Interviewer: The target is a GMP synthase C-terminal domain-containing protein from the DPANN group: MNERENHKKEELQKLAQEAYKILKEELERGDVDVTLAEARAIDARTVGVQGDERTYGYPIEITLYKDDKFIWSGRDELIERLSTRITNEVRGVNRVVYVIGFRK

The starting binder is an antibody Fv: VH: EVQLVESGGGLVQPGGSLRLSCAASGFTISTYYMHWVRQAPGKGLEWVASILHQYGDTYYADSVKGRFTISADTSKNTAYLQMNSLRAEDTAVYYCARGGRAFNSQIQYWGQGTLVTVSS VL: DIQMTQSPSSLSASVGDRVTITCRASQSIRNRLAWYQQKPGKAPKLLIYSASKLQSGVPSRFSGSRSGTDFTLTISSLQPEDFATYYCQQYLSDLATFGQGTKVEIK

Backbone model:
């Protein structure tokens, strides 16, 4: 693995750690009952516009489960606060994406 | 199947050191809260320390802060408790336990325990 | 720091009795409370989480409830296999504390 790939991996991990701190705070604030809570920085360069290494930030992917699923309906305040806090407070993050389903 | 196996307990003099190991299988320890919980002979359960390795978080009970260090080696899927400056009151069975994935939660899985005896 | 005060320290009861064990938190812990059963020489076993939710595989005679900072474990009809020591445990945020334990003896 080359030095540039290692540096990017470390940068993405740091962004995820910062976003996770915010996620944890907001779940505690709202007394949200979950069995899994993850934050992951997405390498937008593998999905975004080719040839432009100056993308304007990375997305943070939020995964929540209560056992096998988490119901996002009725969670407008949580979604708004997480999205706002993460994009404002985590330098290098420009959007938040929420997992609402996945193939098993 | 989830399994936790503690090792490294034994007899040590006051002021001595021991390192406990918790070998985990059936899951990746870095993404879970891993706990050490101890039980002195004839006494109740006492939480000692926790680690969430993926996010770099560690937590300690006041009774062990500054003397004990929790850590993990993801390549070996093993958690550790380094115990320094041991005292007689640290004598206990030490359990390794798995809590919630990426979030502090109830403890569903426990190891068998390993005995630490601190005696002159 | 959050203190968990559990009572009684021990009790004796007959098969079929309703048994109630209480745990009081020194401050709000919301629903972040678990109950464990421990038999001699064994590791603890999870019974109840989130104050009132029954862990999979635990008999329905066990139930948990919350009133403010007071938490209750109830065994509706005590069985011989319920001889054990019971612990409450708070898991609010990142610090955890256990109650002192309640030993349940079968007459």
């Amino acid at each position: 693995m080359n030095e540039r790939e290692n540096h990017k991996k470390e940068e993405l991990q740091k962004l995820a750690q910062e976003a996770y701190k915010i996620l944890k705070e907001e779940l505690e604030r709202g007394d949200v009952d979950v069995t899994l809570a993850e934050a992951r920085a997405i390498d937008a360069r593998t999905v975004g516009v080719q040839g432009d290494e100056r993308t304007y930030g990375y997305p943070i992917e939020i995964t929540l489960y209560k056992d096998d699923k988490f119901i996002w309906s009725g969670r407008d305040e949580l979604i708004e606060r997480l999205s706002t806090r993460i994009t404002n407070e985590v330098r290098g993050v420009n959007r938040v994406v929420y997992v609402i389903g996945f193939r098993k | 199947e989830v399994q936790l196996v503690e090792s490294g307990g034994g007899l040590v003099q006051p002021g001595g050191s021991l390192r406990l190991s918790c070998a985990a299988s059936g899951f990746t320890i870095s993404t879970y809260y891993m706990h050490w919980v101890r039980q002195a002979p004839g006494k109740g359960l006492e939480w000692v320390a926790s680690i969430l390795h993926q996010y770099g978080d560690t937590y300690y009970a006041d009774s062990v802060k500054g003397r004990f260090t929790i850590s993990a080696d993801t390549s070996k899927n093993t958690a550790y408790l380094q115990m320094n400056s041991l005292r007689a009151e640290d004598t206990a069975v030490y359990y390794c336990a798995r809590g919630g994935r990426a979030f502090n939660s109830q403890i569903q899985y426990w190891g068998q325990g390993t005995l630490v005896t601190v005696s002159s | 720091d959050i203190q968990m005060t559990q009572s009684p320290s021990s009790l004796s009861a007959s098969v079929g009795d309703r048994v109630t064990i209480t745990c009081r938190a020194s401050q709000s812990i919301r629903n972040r409370l678990a109950w464990y059963q421990q038999k001699p020489g064994k590791a603890p076993k999870l019974l109840i989480y989130s104050a009132s939710k029954l862990q999979s595989g635990v008999p329905s005679r066990f139930s948990g409830s919350r009133s403010g900072t007071d938490f209750t474990l109830t065994i509706s009809s005590l069985q011989p296999e319920d001889f054990a020591t019971y612990y409450c445990q708070q898991y609010l945020s990142d610090l955890a504390t256990f109650g002192q334990g309640t030993k349940v003896e079968i007459k």

Where do they meet?

Designer: Along a target helix bearing Y20 and K24, a loop around D31, and a strand from T35 to A39. Binder residues are marked HC or LC for heavy or light chain, numbered sequentially along each; unmarked residues are the target's. All structures and binding effects here are computed predictions, not laboratory measurements.

Interviewer: D to Y at HC position 57, with D to S at LC position 94, would impair recognition. True?

Designer: True, predicted recognition is greatly impaired. HC D57 only grazes the helix, while LC D94 forms a salt bridge with K24. Losing that bridge may matter, but the mutant cannot be placed reliably, and neither mutation is isolated.

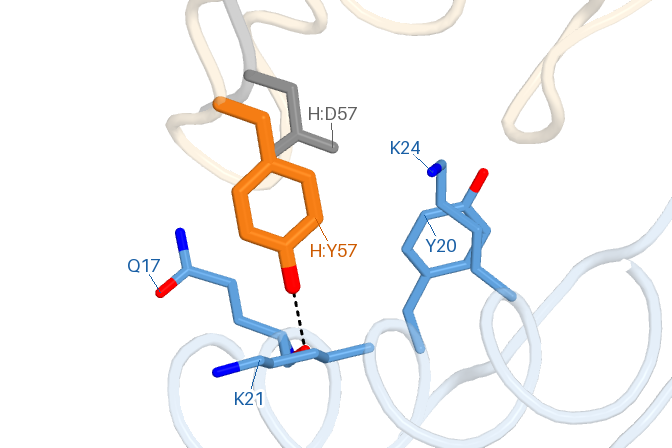
D to Y at HC position 57, with the old side chain gray, the new orange, and target Q17, Y20, K21 and K24 blue. Throughout, dashed lines are the polar contacts of just the one model drawn; only those that persist from model to model count as bonds in the text.

Interviewer: Is R to S at HC position 101, with R to K at LC position 30, an improvement or a regression?

Designer: A predicted regression. HC R101 lies against L36 and pairs with E38, while LC R30 touches D31. The mutant's pose is uncertain, but serine cannot supply that charge pair.

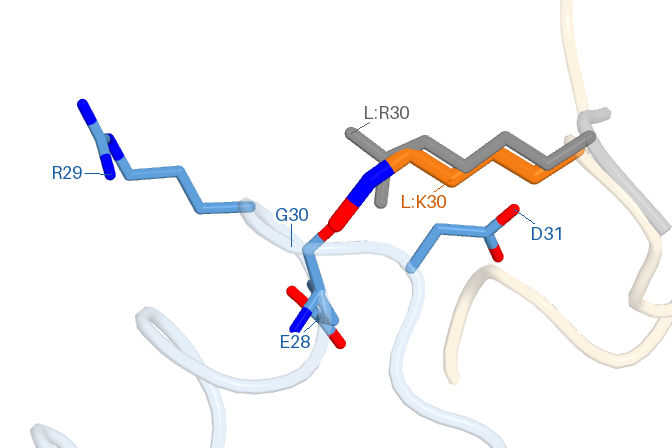
R to K at LC position 30, with target E28 through D31.

Interviewer: Evaluate Y to V at HC position 55.

Designer: Predicted affinity drops sharply. The tyrosine rests on A16, Q17 and Y20 and hydrogen-bonds to the A39 backbone. No dependable pose emerges for valine, which presumably cannot span helix and strand.

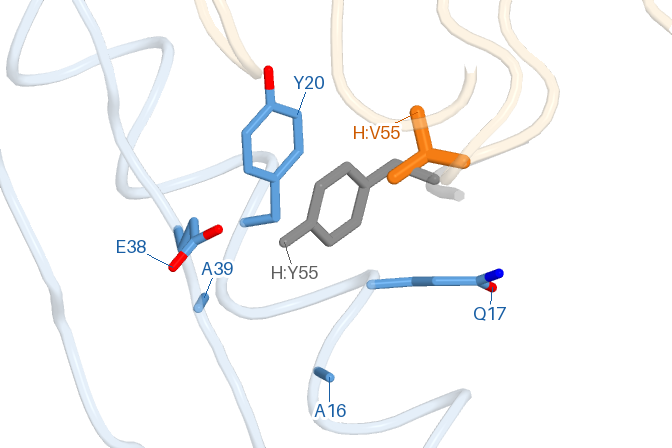
Y to V at HC position 55, with target A16, Q17, Y20 and A39.

Interviewer: What would you expect from Y to R at HC position 33, G to D at HC position 56, and R to K at LC position 30?

Designer: Expect stronger binding, so this becomes the parent sequence. HC R33 hydrogen-bonds to Y20, which the tyrosine only brushed, though its charge sits near K24. HC position 56 still skims Q17, and LC position 30 still touches D31. Y20 also gains a hydrogen bond from HC D57 and loses one from the HC A102 backbone. That rearrangement may help, but no single mutation earns the credit.

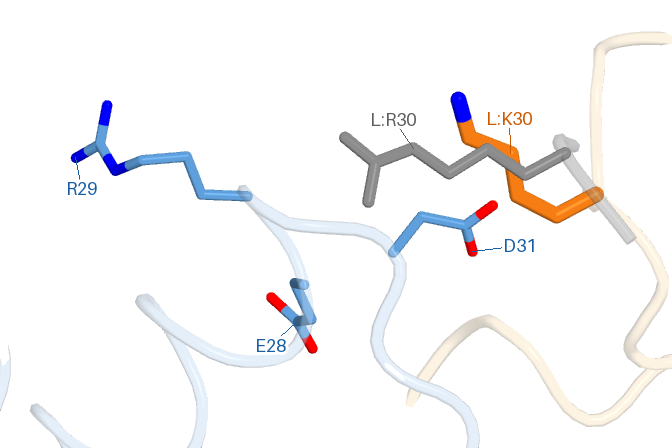
R to K at LC position 30, with target E28, R29 and D31.

Interviewer: Can a mutant with D to S at HC position 57, F to I at HC position 103, and Y to S at LC position 49 out-bind that parent sequence?

Designer: No, it is predicted to fall short. HC S57 loses the bond to Y20, and HC I103 keeps L27 and A37 but releases Y20 and K24. LC position 49 has little contact either way. Thinner coverage of the helix may be responsible.

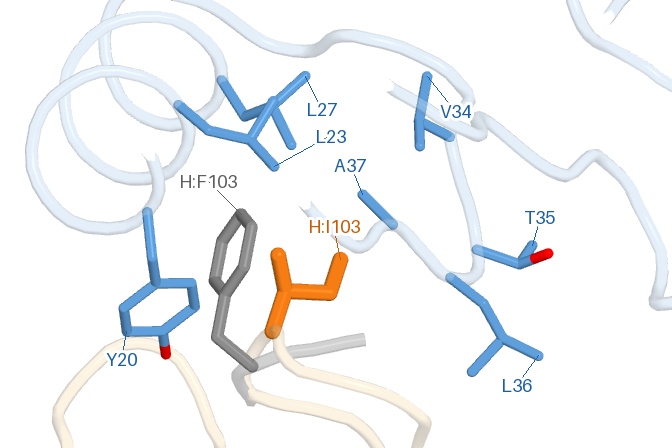
F to I at HC position 103, with target Y20, L27 and A37.

Interviewer: Does Y to F at HC position 55, with N to Y at LC position 31, loosen the hold?

Designer: Yes, the modelled hold is much weaker. Phenylalanine keeps the helix packing but lacks the hydroxyl that reaches A39, and the backbone bond to Q17 also goes. LC position 31 loses only a faint touch on D33, so I suspect the hydroxyl.

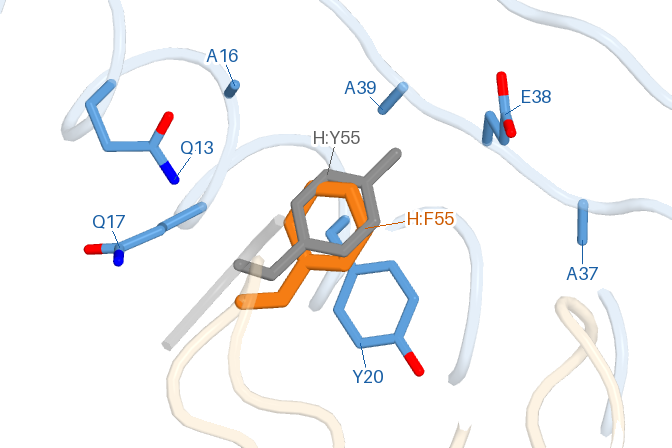
Y to F at HC position 55, with target Q17, Y20 and A39.

Interviewer: F to W at HC position 103 would impair recognition. True?

Designer: Not true; predicted recognition stays about steady. The larger ring keeps K24 and L27 and trades Y20 and A37 for E28. Hydrogen bonds to Y20 and the LC R32 bridge to D31 disappear too, so the contacts don't readily explain the tie.

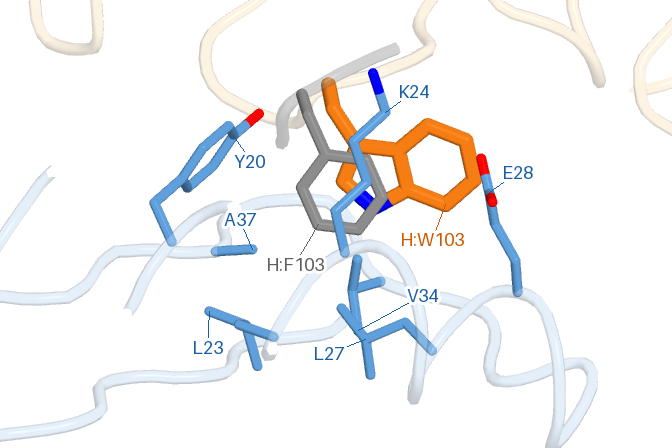
F to W at HC position 103, with target Y20, K24, L27 and E28.

Interviewer: Take Q to K at HC position 54, A to F at HC position 102, and F to I at HC position 103. Improvement or regression?

Designer: A large predicted regression. HC K54 gains a salt bridge to E38 while HC R101 loses its own. HC F102 shifts along the strand, giving up alanine's backbone bond with T35, and HC I103 leaves the helix. Added bulk may displace this loop.

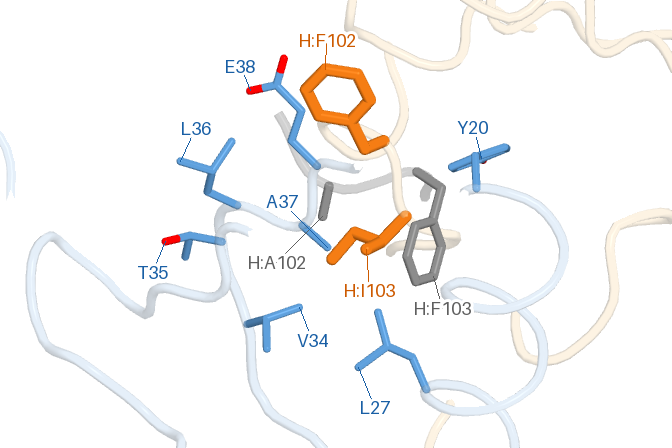
A to F at HC position 102 and F to I at HC position 103, with target Y20, L27 and V34 through E38.

Interviewer: Evaluate A to V at HC position 102, K to Y at LC position 30, and R to G at LC position 32.

Designer: Computed affinity falls steeply. In the parent sequence, HC A102 fits against V34 and T35, LC K30 touches D31, and LC R32 grips D31 through D33. Glycine would forfeit that grip, though without a trustworthy pose the cause stays open.

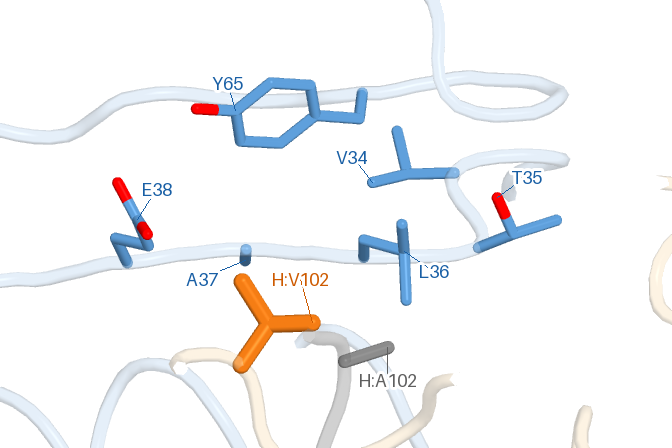
A to V at HC position 102, with target V34 through E38.

Interviewer: What about T to N at HC position 31, with N to I at HC position 104?

Designer: Expect roughly unchanged binding. HC position 31 loses a marginal contact with E38. HC I104 settles on L27 and E28, where asparagine hardly reached the helix, while LC R32 exchanges its D31 bridge for bonds to the target backbone. These shifts may cancel.

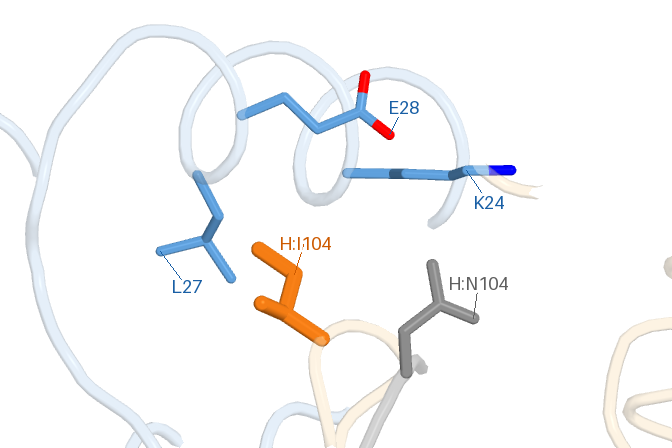
N to I at HC position 104, with target K24, L27 and E28.

Interviewer: Can F to L at HC position 103 beat the parent sequence?

Designer: No, the prediction is about a tie. Leucine keeps L27 and A37 and picks up V34 in place of Y20 and K24. Apparently this hydrophobic patch needs no aromatic ring.

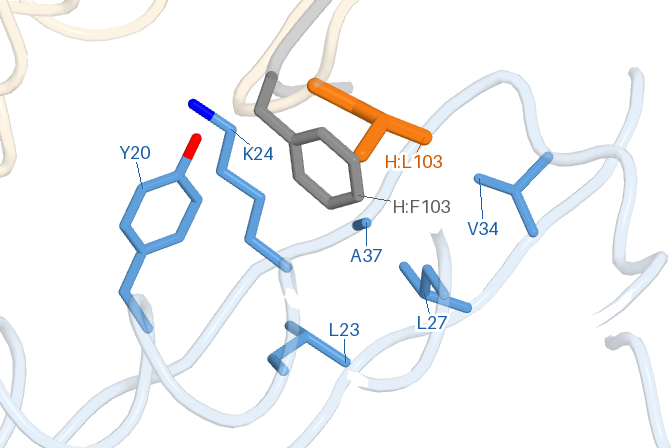
F to L at HC position 103, with target L27, V34 and A37.

Interviewer: Does Y to W at HC position 59 reduce the hold?

Designer: Yes, the predicted hold is far weaker. Tyrosine's hydrogen bond to K24 goes, and neighbouring HC D57 comes off Y20. The bulkier ring may disturb how this loop meets the helix.

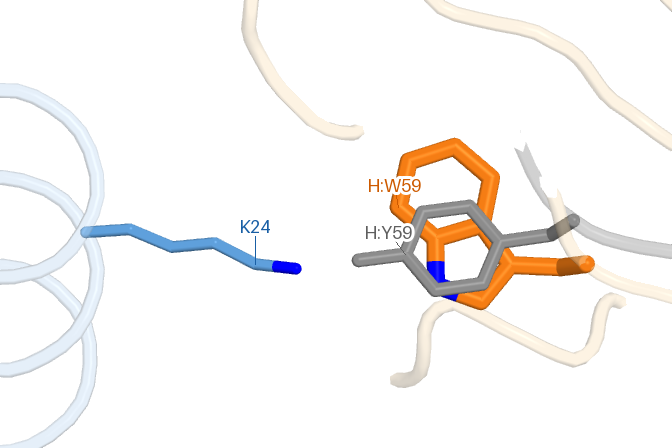
Y to W at HC position 59, with target K24.

Interviewer: Y to L at HC position 55, Y to E at HC position 59, and A to I at HC position 102 would impair recognition. True?

Designer: True, severely so in the prediction. No credible pose results, but the hydroxyls that bond to A39 and K24 are gone, and isoleucine may crowd alanine's place beside V34 and T35.

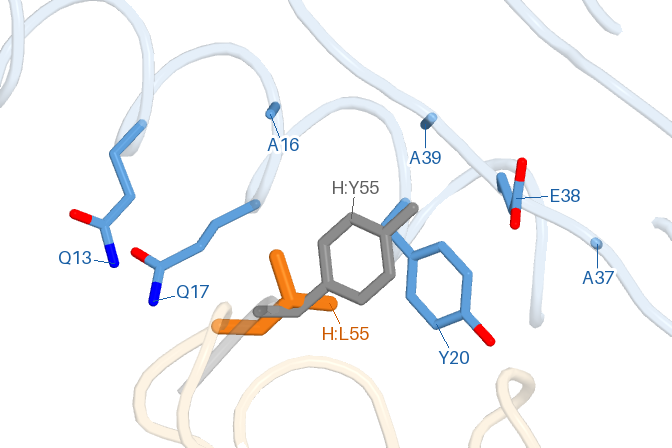
Y to L at HC position 55, with target A16, Q17, Y20 and A39.

Interviewer: Is D to F at HC position 57, with A to W at LC position 96, an improvement or a regression?

Designer: A predicted improvement, and both join the parent sequence. Aspartate bonded to Y20; phenylalanine spreads across Q17, Y20 and K21, plausibly burying more of the helix. LC position 96 makes no lasting contact before or after, but could act indirectly, as LC K30 and LC N31 gain contacts from R29 to D31. HC R33 no longer crowds K24 with like charge, and HC Y59 loses its bond there, so that bond seems dispensable.

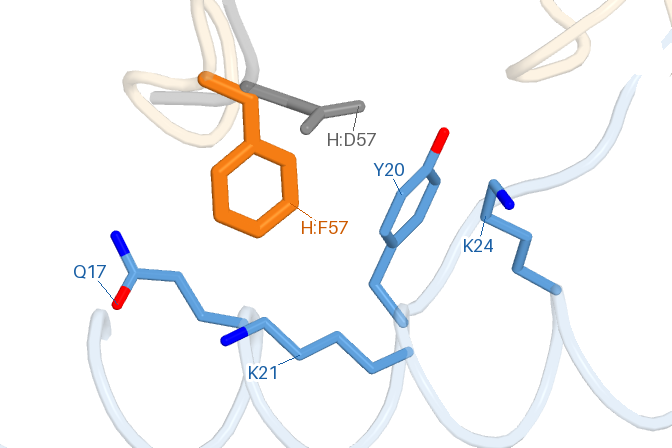
D to F at HC position 57, with target Q17, Y20, K21 and K24.

Interviewer: Evaluate I to V at HC position 29, Q to K at HC position 54, and D to G at HC position 56.

Designer: Predicted affinity decreases greatly. The HC Q54 backbone and HC D56 both hydrogen-bond to Q13, and neither replacement does. HC position 29 stays off the target, so releasing Q13 is the likelier cause.

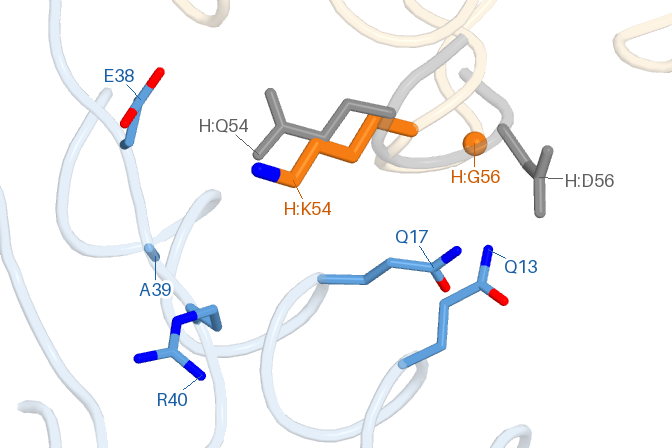
Q to K at HC position 54 and D to G at HC position 56, with target Q13, Q17 and A39.

Interviewer: What would you expect from F to P at HC position 103?

Designer: Expect stronger binding, so the mutation is kept. Proline retains K24 and L27 and swaps A37 for Y20. HC N104 now hydrogen-bonds to E28, and LC K53 pairs with D33. Proline restricts the backbone, which may hold the loop in a shape that suits the helix.

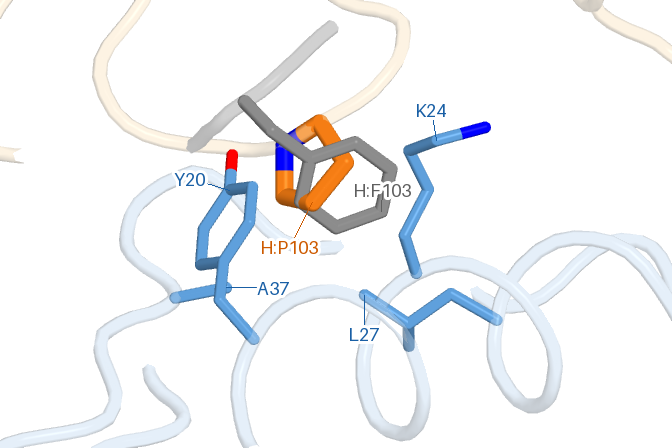
F to P at HC position 103, with target Y20, K24, L27 and A37.

Interviewer: Which design is best overall?

Designer: This one, predicted to bind far better than the start. It carries HC R33, HC D56, HC F57, HC P103, LC K30 and LC W96: VH: EVQLVESGGGLVQPGGSLRLSCAASGFTISTYRMHWVRQAPGKGLEWVASILHQYDFTYYADSVKGRFTISADTSKNTAYLQMNSLRAEDTAVYYCARGGRAPNSQIQYWGQGTLVTVSS VL: DIQMTQSPSSLSASVGDRVTITCRASQSIKNRLAWYQQKPGKAPKLLIYSASKLQSGVPSRFSGSRSGTDFTLTISSLQPEDFATYYCQQYLSDLWTFGQGTKVEIK

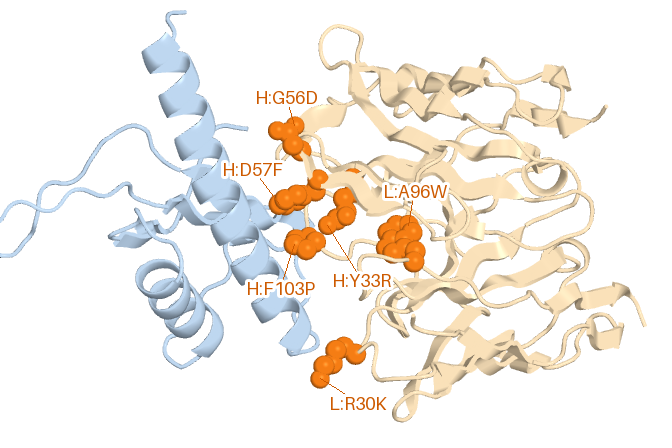
The final complex, target pale blue and binder pale orange, with side chains that differ from the start as orange spheres.

Interviewer: What does this target want from a binder?

Designer: The predictions favor tyrosine at HC position 55, linking the helix to A39, with HC Q54 and HC D56 bonding to Q13. They favor phenylalanine at HC position 57, at least alongside LC W96. HC position 103 tolerates several nonpolar side chains against L27, with proline faring best, beside a small HC A102. Around these, they favor complementary charges, HC R101 for E38, LC K53 for D33 and LC D94 for K24, plus LC R32 bonding to the target backbone. They disfavor valine at HC position 55 and tryptophan at HC position 59. Combined mutations also suggest avoiding bulk at HC position 102 and any loss of the partners for Q13, K24 and E38.